Scientist: The target is pyocin activator protein PrtN, with this sequence: MQPVLMEKIMNTLFLLMAEFNTPNIELSAVSQKYFGMSPATAEAKANACKLPVPTYRIGTSQKAKRCINIQDLAEYIDKRREEGRAEWEQVRTVKQKDKEHH

The starting design is a 77-residue minibinder: SEDIEEMEESAKSSKMFRAFLKILKRNLRRNIRELKKKIKSSDGDDDDFTDEIAMLKVNIKVYKQLIQMVKEYMKSQ

Computed backbone of the complex, before any changes:
């Protein structure tokens, strides 16, 4: 893993640990904020293996909660941030050129 | 100078990762303590794992992995 990518993931891991205080995060706790869907929709997509991150249940009971590993979530967040930053920078470059035409 | 600014940025990053390491170690110790309490409370006769015991065991494993990863990153700086 490249050093720059490792530093970005470490920063995101730190922030996620501060927010959730657990390395195994319940899917329901992140479904709206990070996946933009209801917990019920996220569960259905997880059952179909259609979420953008792996999920798993811990424990053997029928009531076991579906979880996401904090590293997998951090990688997803960093990927989405990079995509958004690239789009934002592209728009800013166009706007900056327009303003410099005096 | 630019060298002084790079040293200050590295010191801030190192301080942040030391804080992260402290939190991970604290949380690891808490999870180990809770696991020991729950195993004691089961009287030792129950062969079934509860979901709570399973979660604590997985948490401990991941915390150890994260601690090692942070230590290795800090050494590479």
């Amino acid at each position: 893993m490249q050093p720059v990518l490792m530093e970005k993931i470490m920063n995101t891991l730190f922030l996620l640990m501060a927010e959730f205080n657990t390395p195994n995060i319940e899917l329901s706790a992140v479904s709206q904020k990070y996946f933009g869907m209801s917990p019920a929709t996220a569960e259905a997509k997880a059952n179909a293996c259609k979420l953008p991150v792996p999920t798993y249940r811990i424990g053997t009971s029928q009531k076991a909660k579906r979880c996401i590993n904090i590293q997998d979530l951090a990688e997803y967040i960093d990927k989405r941030r990079e995509e958004g930053r690239a789009e934002w920078e592209q728009v800013r470059t166009v706007k900056q050129k327009d303003k410099e035409h005096h | 100078s630019e060298d002084i600014e790079e040293m200050e940025e590295s010191a801030k990053s190192s301080k942040m990762f030391r804080a992260f390491l402290k939190i991970l170690k604290r949380n690891l110790r808490r999870n180990i303590r809770e696991l020991k309490k729950k195993i004691k409370s089961s009287d030792g006769d129950d062969d079934d794992f509860t979901d709570e015991i399973a979660m604590l065991k997985v948490n401990i494993k991941v915390y150890k992995q994260l601690i090692q990863m942070v230590k290795e990153y800090m050494k590479s700086q």

Where does it sit?

Colleague: Two binder helices cover a hydrophobic patch formed by target M6, M10, L13, F14 and M17. They also reach target N21 through N24, and the second extends to the target's I58–S61 loop. Every structure and binding effect we discuss is computed, not measured.

Scientist: Each variant is compared with the parent, the best design so far. In the binder's first helix, M16 rests on target F14 and L24 grazes target M17; in the second, M55 lies against target I58. Does M16I/L24I/M55K weaken or strengthen the predicted association?

Colleague: Weakens it. I16 keeps target F14, but I24 has no stable contact and K55 only brushes target I58. Lysine may be a poor cover for that hydrophobic side chain, though the mutations aren't separated.

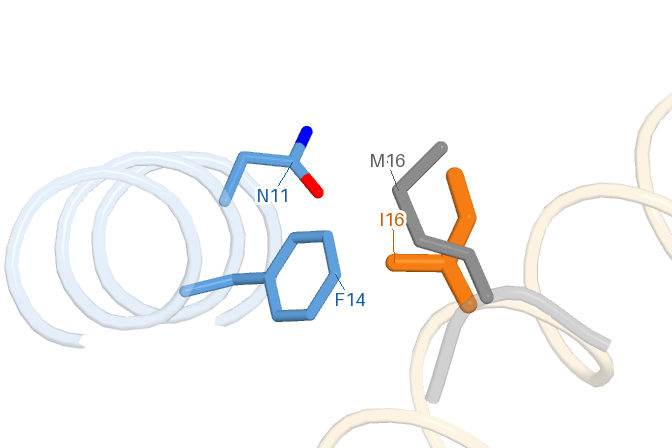
M16I beside target N11 and F14, with the old side chain gray, the new one orange and target residues blue. Throughout, dashed lines are the polar contacts of just the one model drawn; some don't hold up in repeat predictions, and the text doesn't count them.

Scientist: Binder M16 touches target F14, and L66, in the second helix, touches target Q71. Is M16Q/L66Y worth pursuing for binding?

Colleague: No, it's predicted to bind far worse. Q16 retains target F14, and Y66 reaches target L13, M17 and I70. However, binder V58, M69 and V70 lose target I58, M6 and M10, respectively, so the bulky ring may displace the helix.

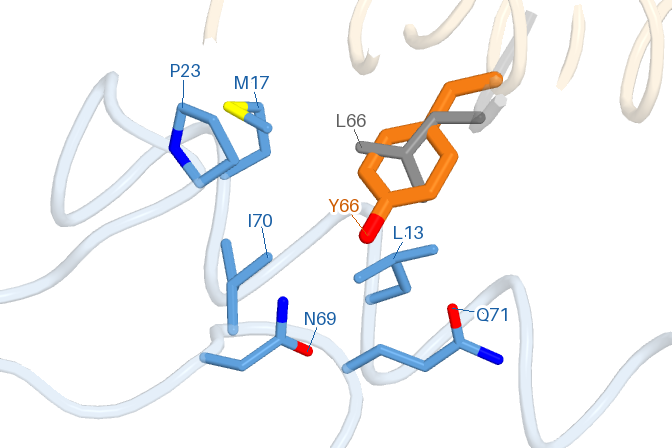
L66Y among target L13, M17, I70 and Q71.

Scientist: Binder F17 sits on target M10, R30 skims target N21, and D51 hydrogen-bonds to target S61 and the T60 backbone. Is binding lost with F17D/R30H/D51E?

Colleague: No, it's predicted to be roughly preserved, and the parent stays. D17 and H30 make no lasting contact, and the longer E51 only grazes the loop. Binder F20 picks up target M10, perhaps compensating for F17.

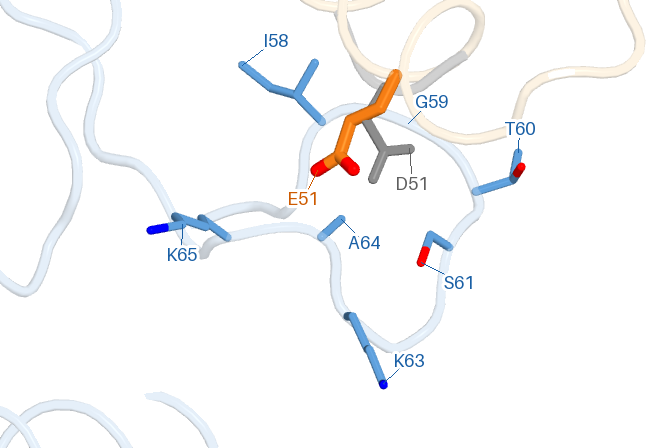
D51E by target T60, S61 and K63.

Scientist: Binder F20 nestles against target L13, F14 and M17, and Y63 against target M17 and P23. Might F20W/Y63W be expected to bind more poorly?

Colleague: Yes, much poorer binding is expected, and no reliable binding mode emerges. The tryptophans may be too large for this central region.

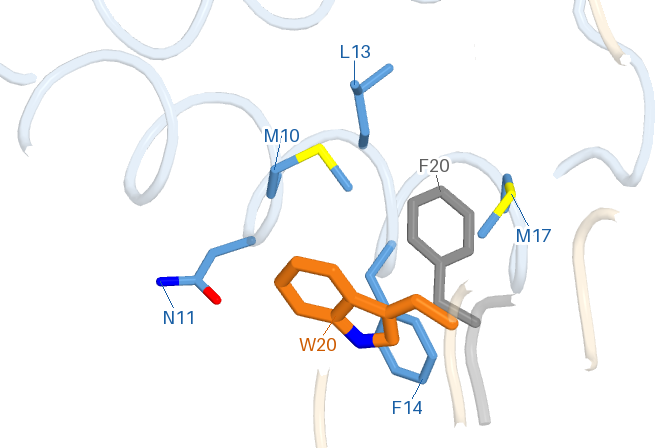
F20W near target L13, F14 and M17.

Scientist: F20L/R30Q/A54I changes that same phenylalanine, the arginine near target N21, and an alanine just touching target I58 and G59. Is the association weaker or stronger?

Colleague: Weaker, by prediction. L20 keeps target L13 and F14 but misses M17, Q30 has no steady partner, and I54 meets target G59. Leucine plausibly fills less of the patch than the ring does.

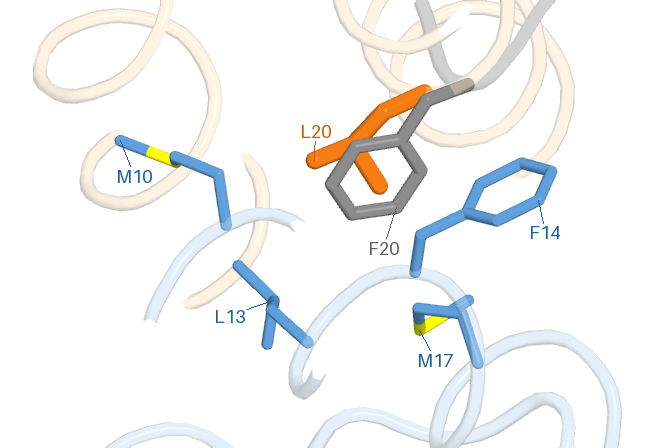
F20L with target L13, F14 and M17.

Scientist: Binder N59 lies on target P23 and hydrogen-bonds to N24. Binder V70 touches target M10, while Y73 covers target M6, E7 and M10, hydrogen-bonding to E7. Is N59F/V70S/Y73V worth pursuing?

Colleague: No, predicted binding is far worse, with no dependable placement. Phenylalanine can't supply asparagine's hydrogen bond, and the other mutations remove hydrophobic surface. Any of them could contribute.

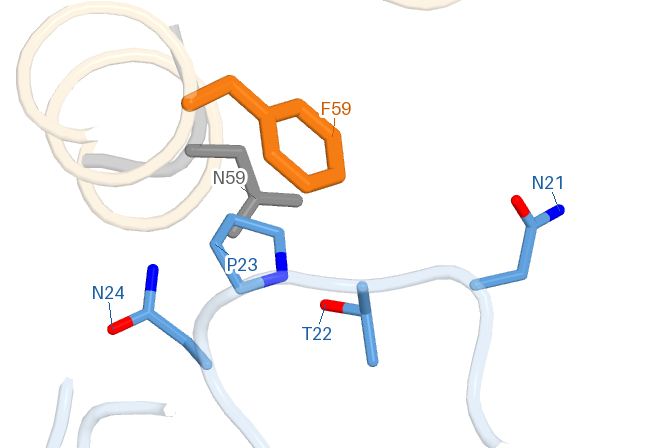
N59F near target P23 and N24, with the variant laid onto the earlier design's pose.

Scientist: F20Y/A54S/N59D alters the ring on target L13, F14 and M17, the alanine beside target G59, and the asparagine bonded to target N24. Is binding lost?

Colleague: Yes, it declines steeply in the model. Y20 holds only target F14, S54 still skims the loop, and D59 stays on target P23 but bonds to T22 instead. Binder N27 and D51 lose their bonds to target N21 and T60. The hydroxyl at 20 may be unwelcome among hydrophobic neighbors, or the charge at 59 may shift the fit.

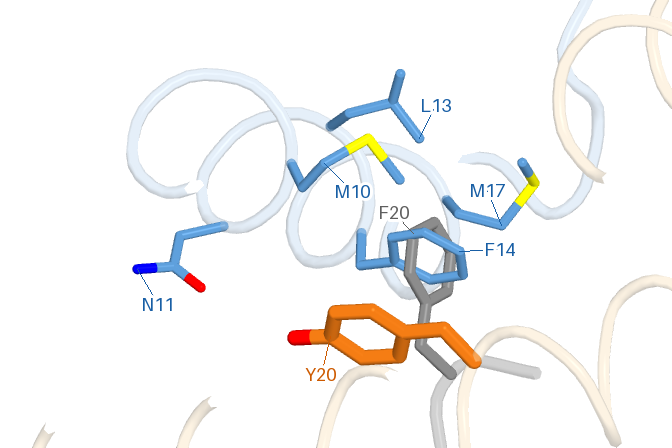
F20Y beside target L13, F14 and M17.

Scientist: Binder V58 contacts target I58, Y63 contacts target M17 and P23, and V70 contacts target M10. Might V58W/Y63F/V70Y bind more poorly?

Colleague: Yes, poorer binding is expected. W58 adds a hydrogen bond to target N24, F63 keeps tyrosine's partners, and Y70 spreads over target M6, M10 and L13. But binder M16, N27 and M69 lose target F14, N21 and M10, respectively. The extra bulk seems to rearrange the interface.

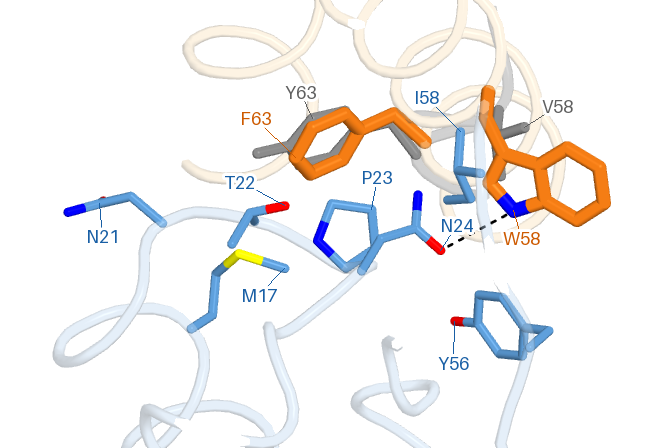
Y63F and V58W near target M17, P23, N24 and I58.

Scientist: F20L/L24I/Y73F changes the central phenylalanine, the leucine grazing target M17, and the tyrosine over target M6, E7 and M10. Does it weaken or strengthen the association?

Colleague: It's predicted to weaken it greatly. L20 retains only target F14, and I24 still grazes target M17. F73 lies on target P3, M6 and E7, without the hydrogen bond. Thinner packing at 20 is a plausible cause, but isn't isolated.

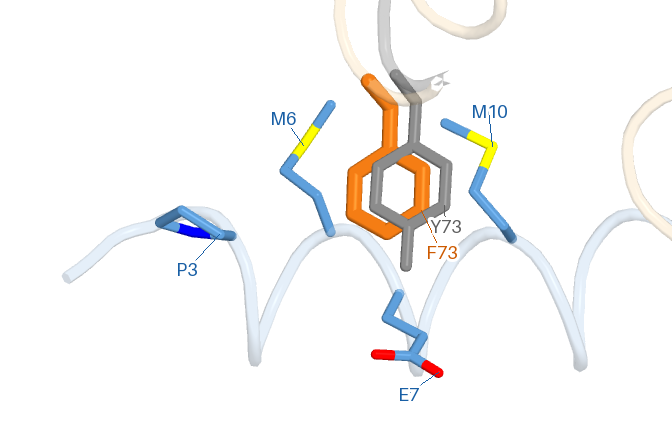
Y73F with target P3, M6, E7 and M10.

Scientist: Binder M16 and F20 share target F14, and A54 borders target I58 and G59. Is M16Y/F20L/A54M worth pursuing?

Colleague: No, it's computed to bind far worse, and its position is too uncertain to read contacts from. Shrinking the central side chain while enlarging the others may spoil the fit.

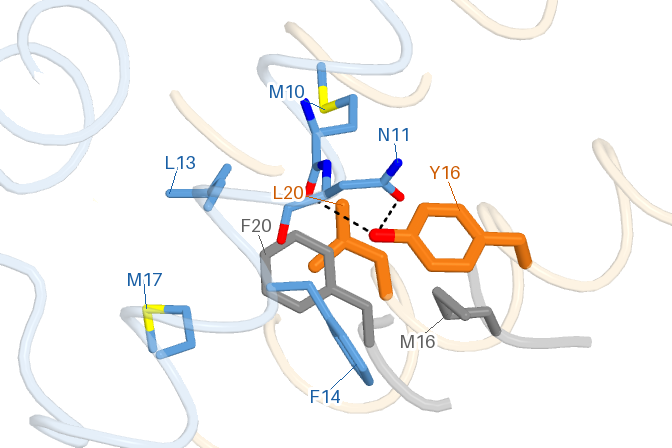
F20L and M16Y around target L13, F14 and M17.

Scientist: Binder I23 lightly touches target F14 and M17, M55 rests on target I58, and Y63 on target M17 and P23. Is binding lost with I23V/M55L/Y63D?

Colleague: Yes, predicted binding falls sharply. V23 and L55 keep their predecessors' contacts, while D63 hardly reaches target M17 and P23. Binder R30 replaces N27 in bonding to target N21. A short, charged residue probably serves that hydrophobic surface poorly.

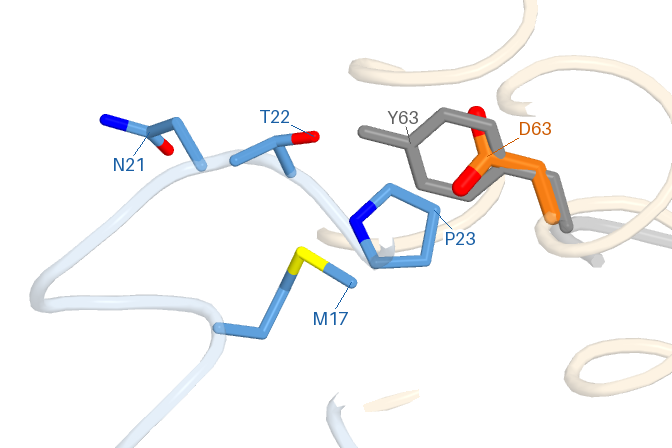
Y63D next to target M17 and P23.

Scientist: M16Q/Y73F changes the methionine on target F14 and the tyrosine that covers target M6 and M10 and bonds to E7. Might it bind more poorly?

Colleague: No, it should bind better, and it becomes the parent. Q16 stays on target F14, and F73 covers target M6, E7 and M10 without a hydrogen bond. The contacts don't explain the gain. Each mutation appeared in a much poorer variant, so their companions there, or the combinations, probably did the harm.

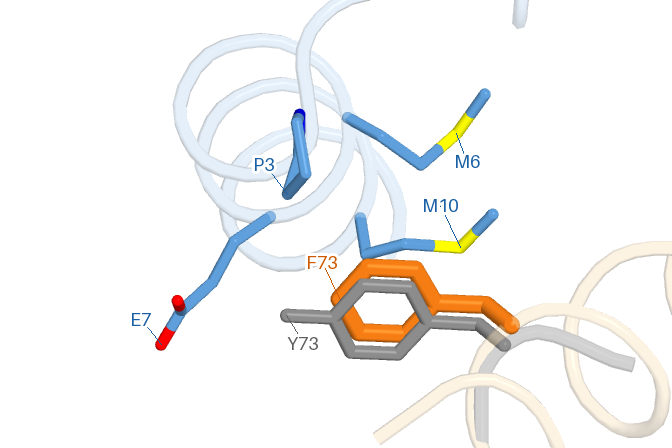
Y73F over target M6, E7 and M10.

Scientist: In this parent, binder A19 grazes target F14, I23 presses against it, and M69 touches target M10. Does A19I/I23T/M69K weaken or strengthen the association?

Colleague: Neither, by prediction, so the parent stays. I19 takes up target F14, T23 only brushes target M17, and K69 trades target M10 for a hydrogen bond to Q71. Gains and losses may cancel.

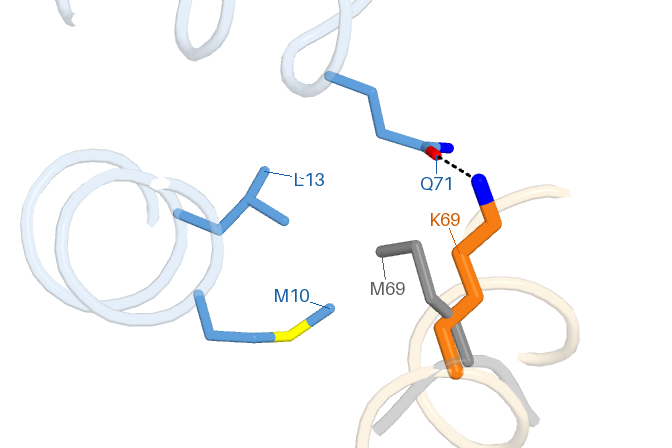
M69K near target M10, L13 and Q71.

Scientist: Binder F20 still meets target L13, F14 and M17, and Y63 meets target M17 and P23. Is F20T/Y63F worth pursuing?

Colleague: No, it's predicted to bind far worse, with no credible docked arrangement. Small, polar threonine seems the likelier cause, although losing the hydroxyl at 63 could also matter.

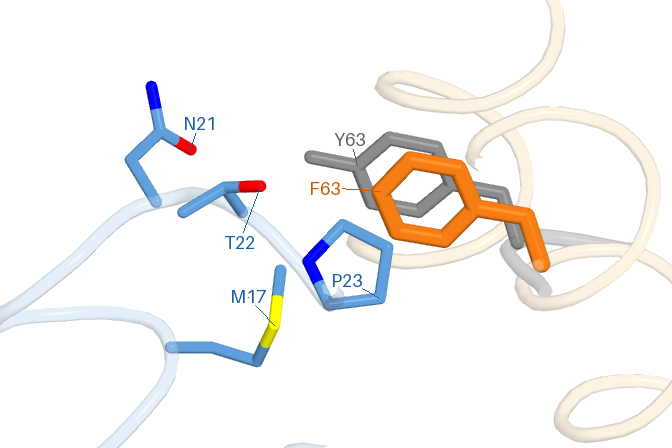
Y63F beside target M17, N21 and P23.

Scientist: Binder D47 has no steady partner, L66 skims target L13, M17, P23 and I70, and F73 covers target M6, E7 and M10. Is binding lost with D47N/L66Y/F73H?

Colleague: Yes, the predicted decline is large, and the placement is uncertain. L66Y again accompanies a poor result, suggesting limited room there, but polar histidine may also suit the target's methionines badly.

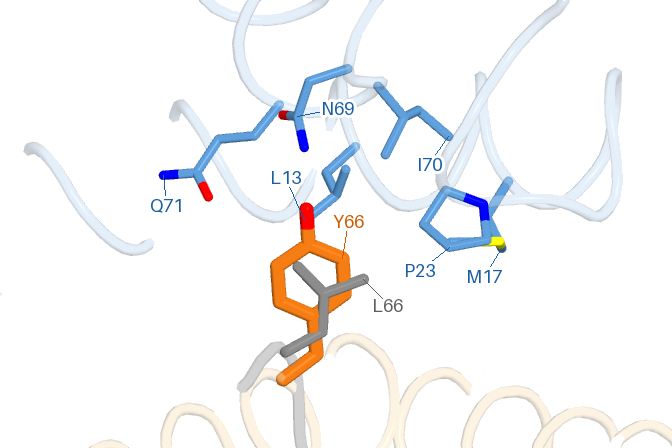
L66Y near target L13, M17, P23 and I70.

Scientist: Binder I4 and E8, early in the first helix, make no stable target contact, while V58 touches target I58. Might I4M/E8I/V58A bind more poorly?

Colleague: No, it should bind better, and it becomes the parent. M4 and I8 remain off the interface. A58 keeps target I58, and its backbone hydrogen-bonds to target N24. A smaller side chain may let the helix settle closer, though the distant mutations could contribute.

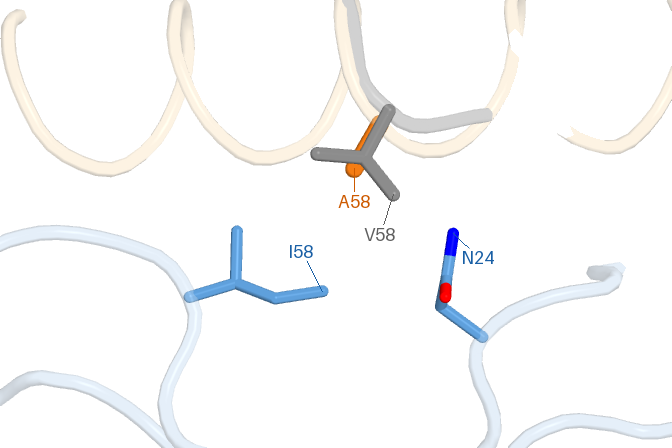
V58A with target N24 and I58.

Scientist: Binder D47 now lies against target S61, and F20 remains on target L13, F14 and M17. Does F20H/D47S weaken or strengthen the association?

Colleague: Weakens it greatly in the model. H20 only grazes target F14, and S47 has no lasting contact. Binder Q16 and I23 lose target F14, and N27 loses target N21. The polar ring may loosen the first helix's hold.

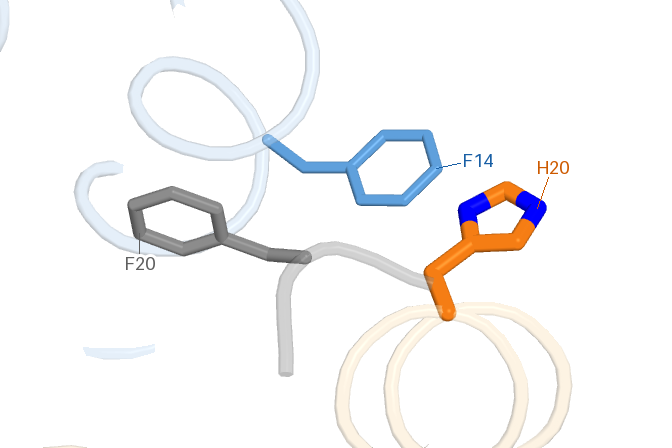
F20H beside target F14, with the old binder laid onto the new pose.

Scientist: Which design comes out best overall?

Colleague: The one carrying I4M/E8I/M16Q/V58A/Y73F. It has a confidently modelled interface and is predicted to bind better than the start: SEDMEEMIESAKSSKQFRAFLKILKRNLRRNIRELKKKIKSSDGDDDDFTDEIAMLKANIKVYKQLIQMVKEFMKSQ

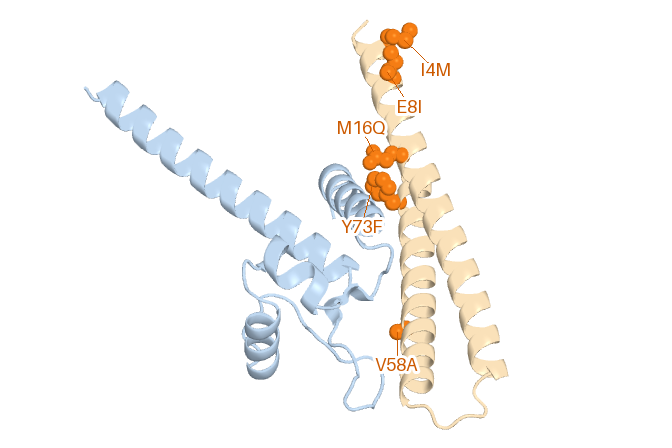
The whole final complex, with the target pale blue, the binder pale orange and side chains that differ from the start as orange spheres.

Scientist: What does this target want from a binder?

Colleague: The predictions favor phenylalanine at binder position 20, over target L13, F14 and M17; tyrosine at 63, over target M17 and P23; and asparagine at 59, bonded to target N24. Every variant changing one of these fares worse, though always with other mutations present. They also favor phenylalanine at 73, over target M6 and M10, together with glutamine at 16. The best design has small residues at 58 and 70, beside target I58 and M10, and methionine at 55, against target I58.

Binder positions 17, 19, 23, 30, 51 and 69 look more tolerant, at least in the combinations tried. The predictions argue against large rings at 58, 66 and 70, and against smaller, larger or more polar replacements at 20 and 63.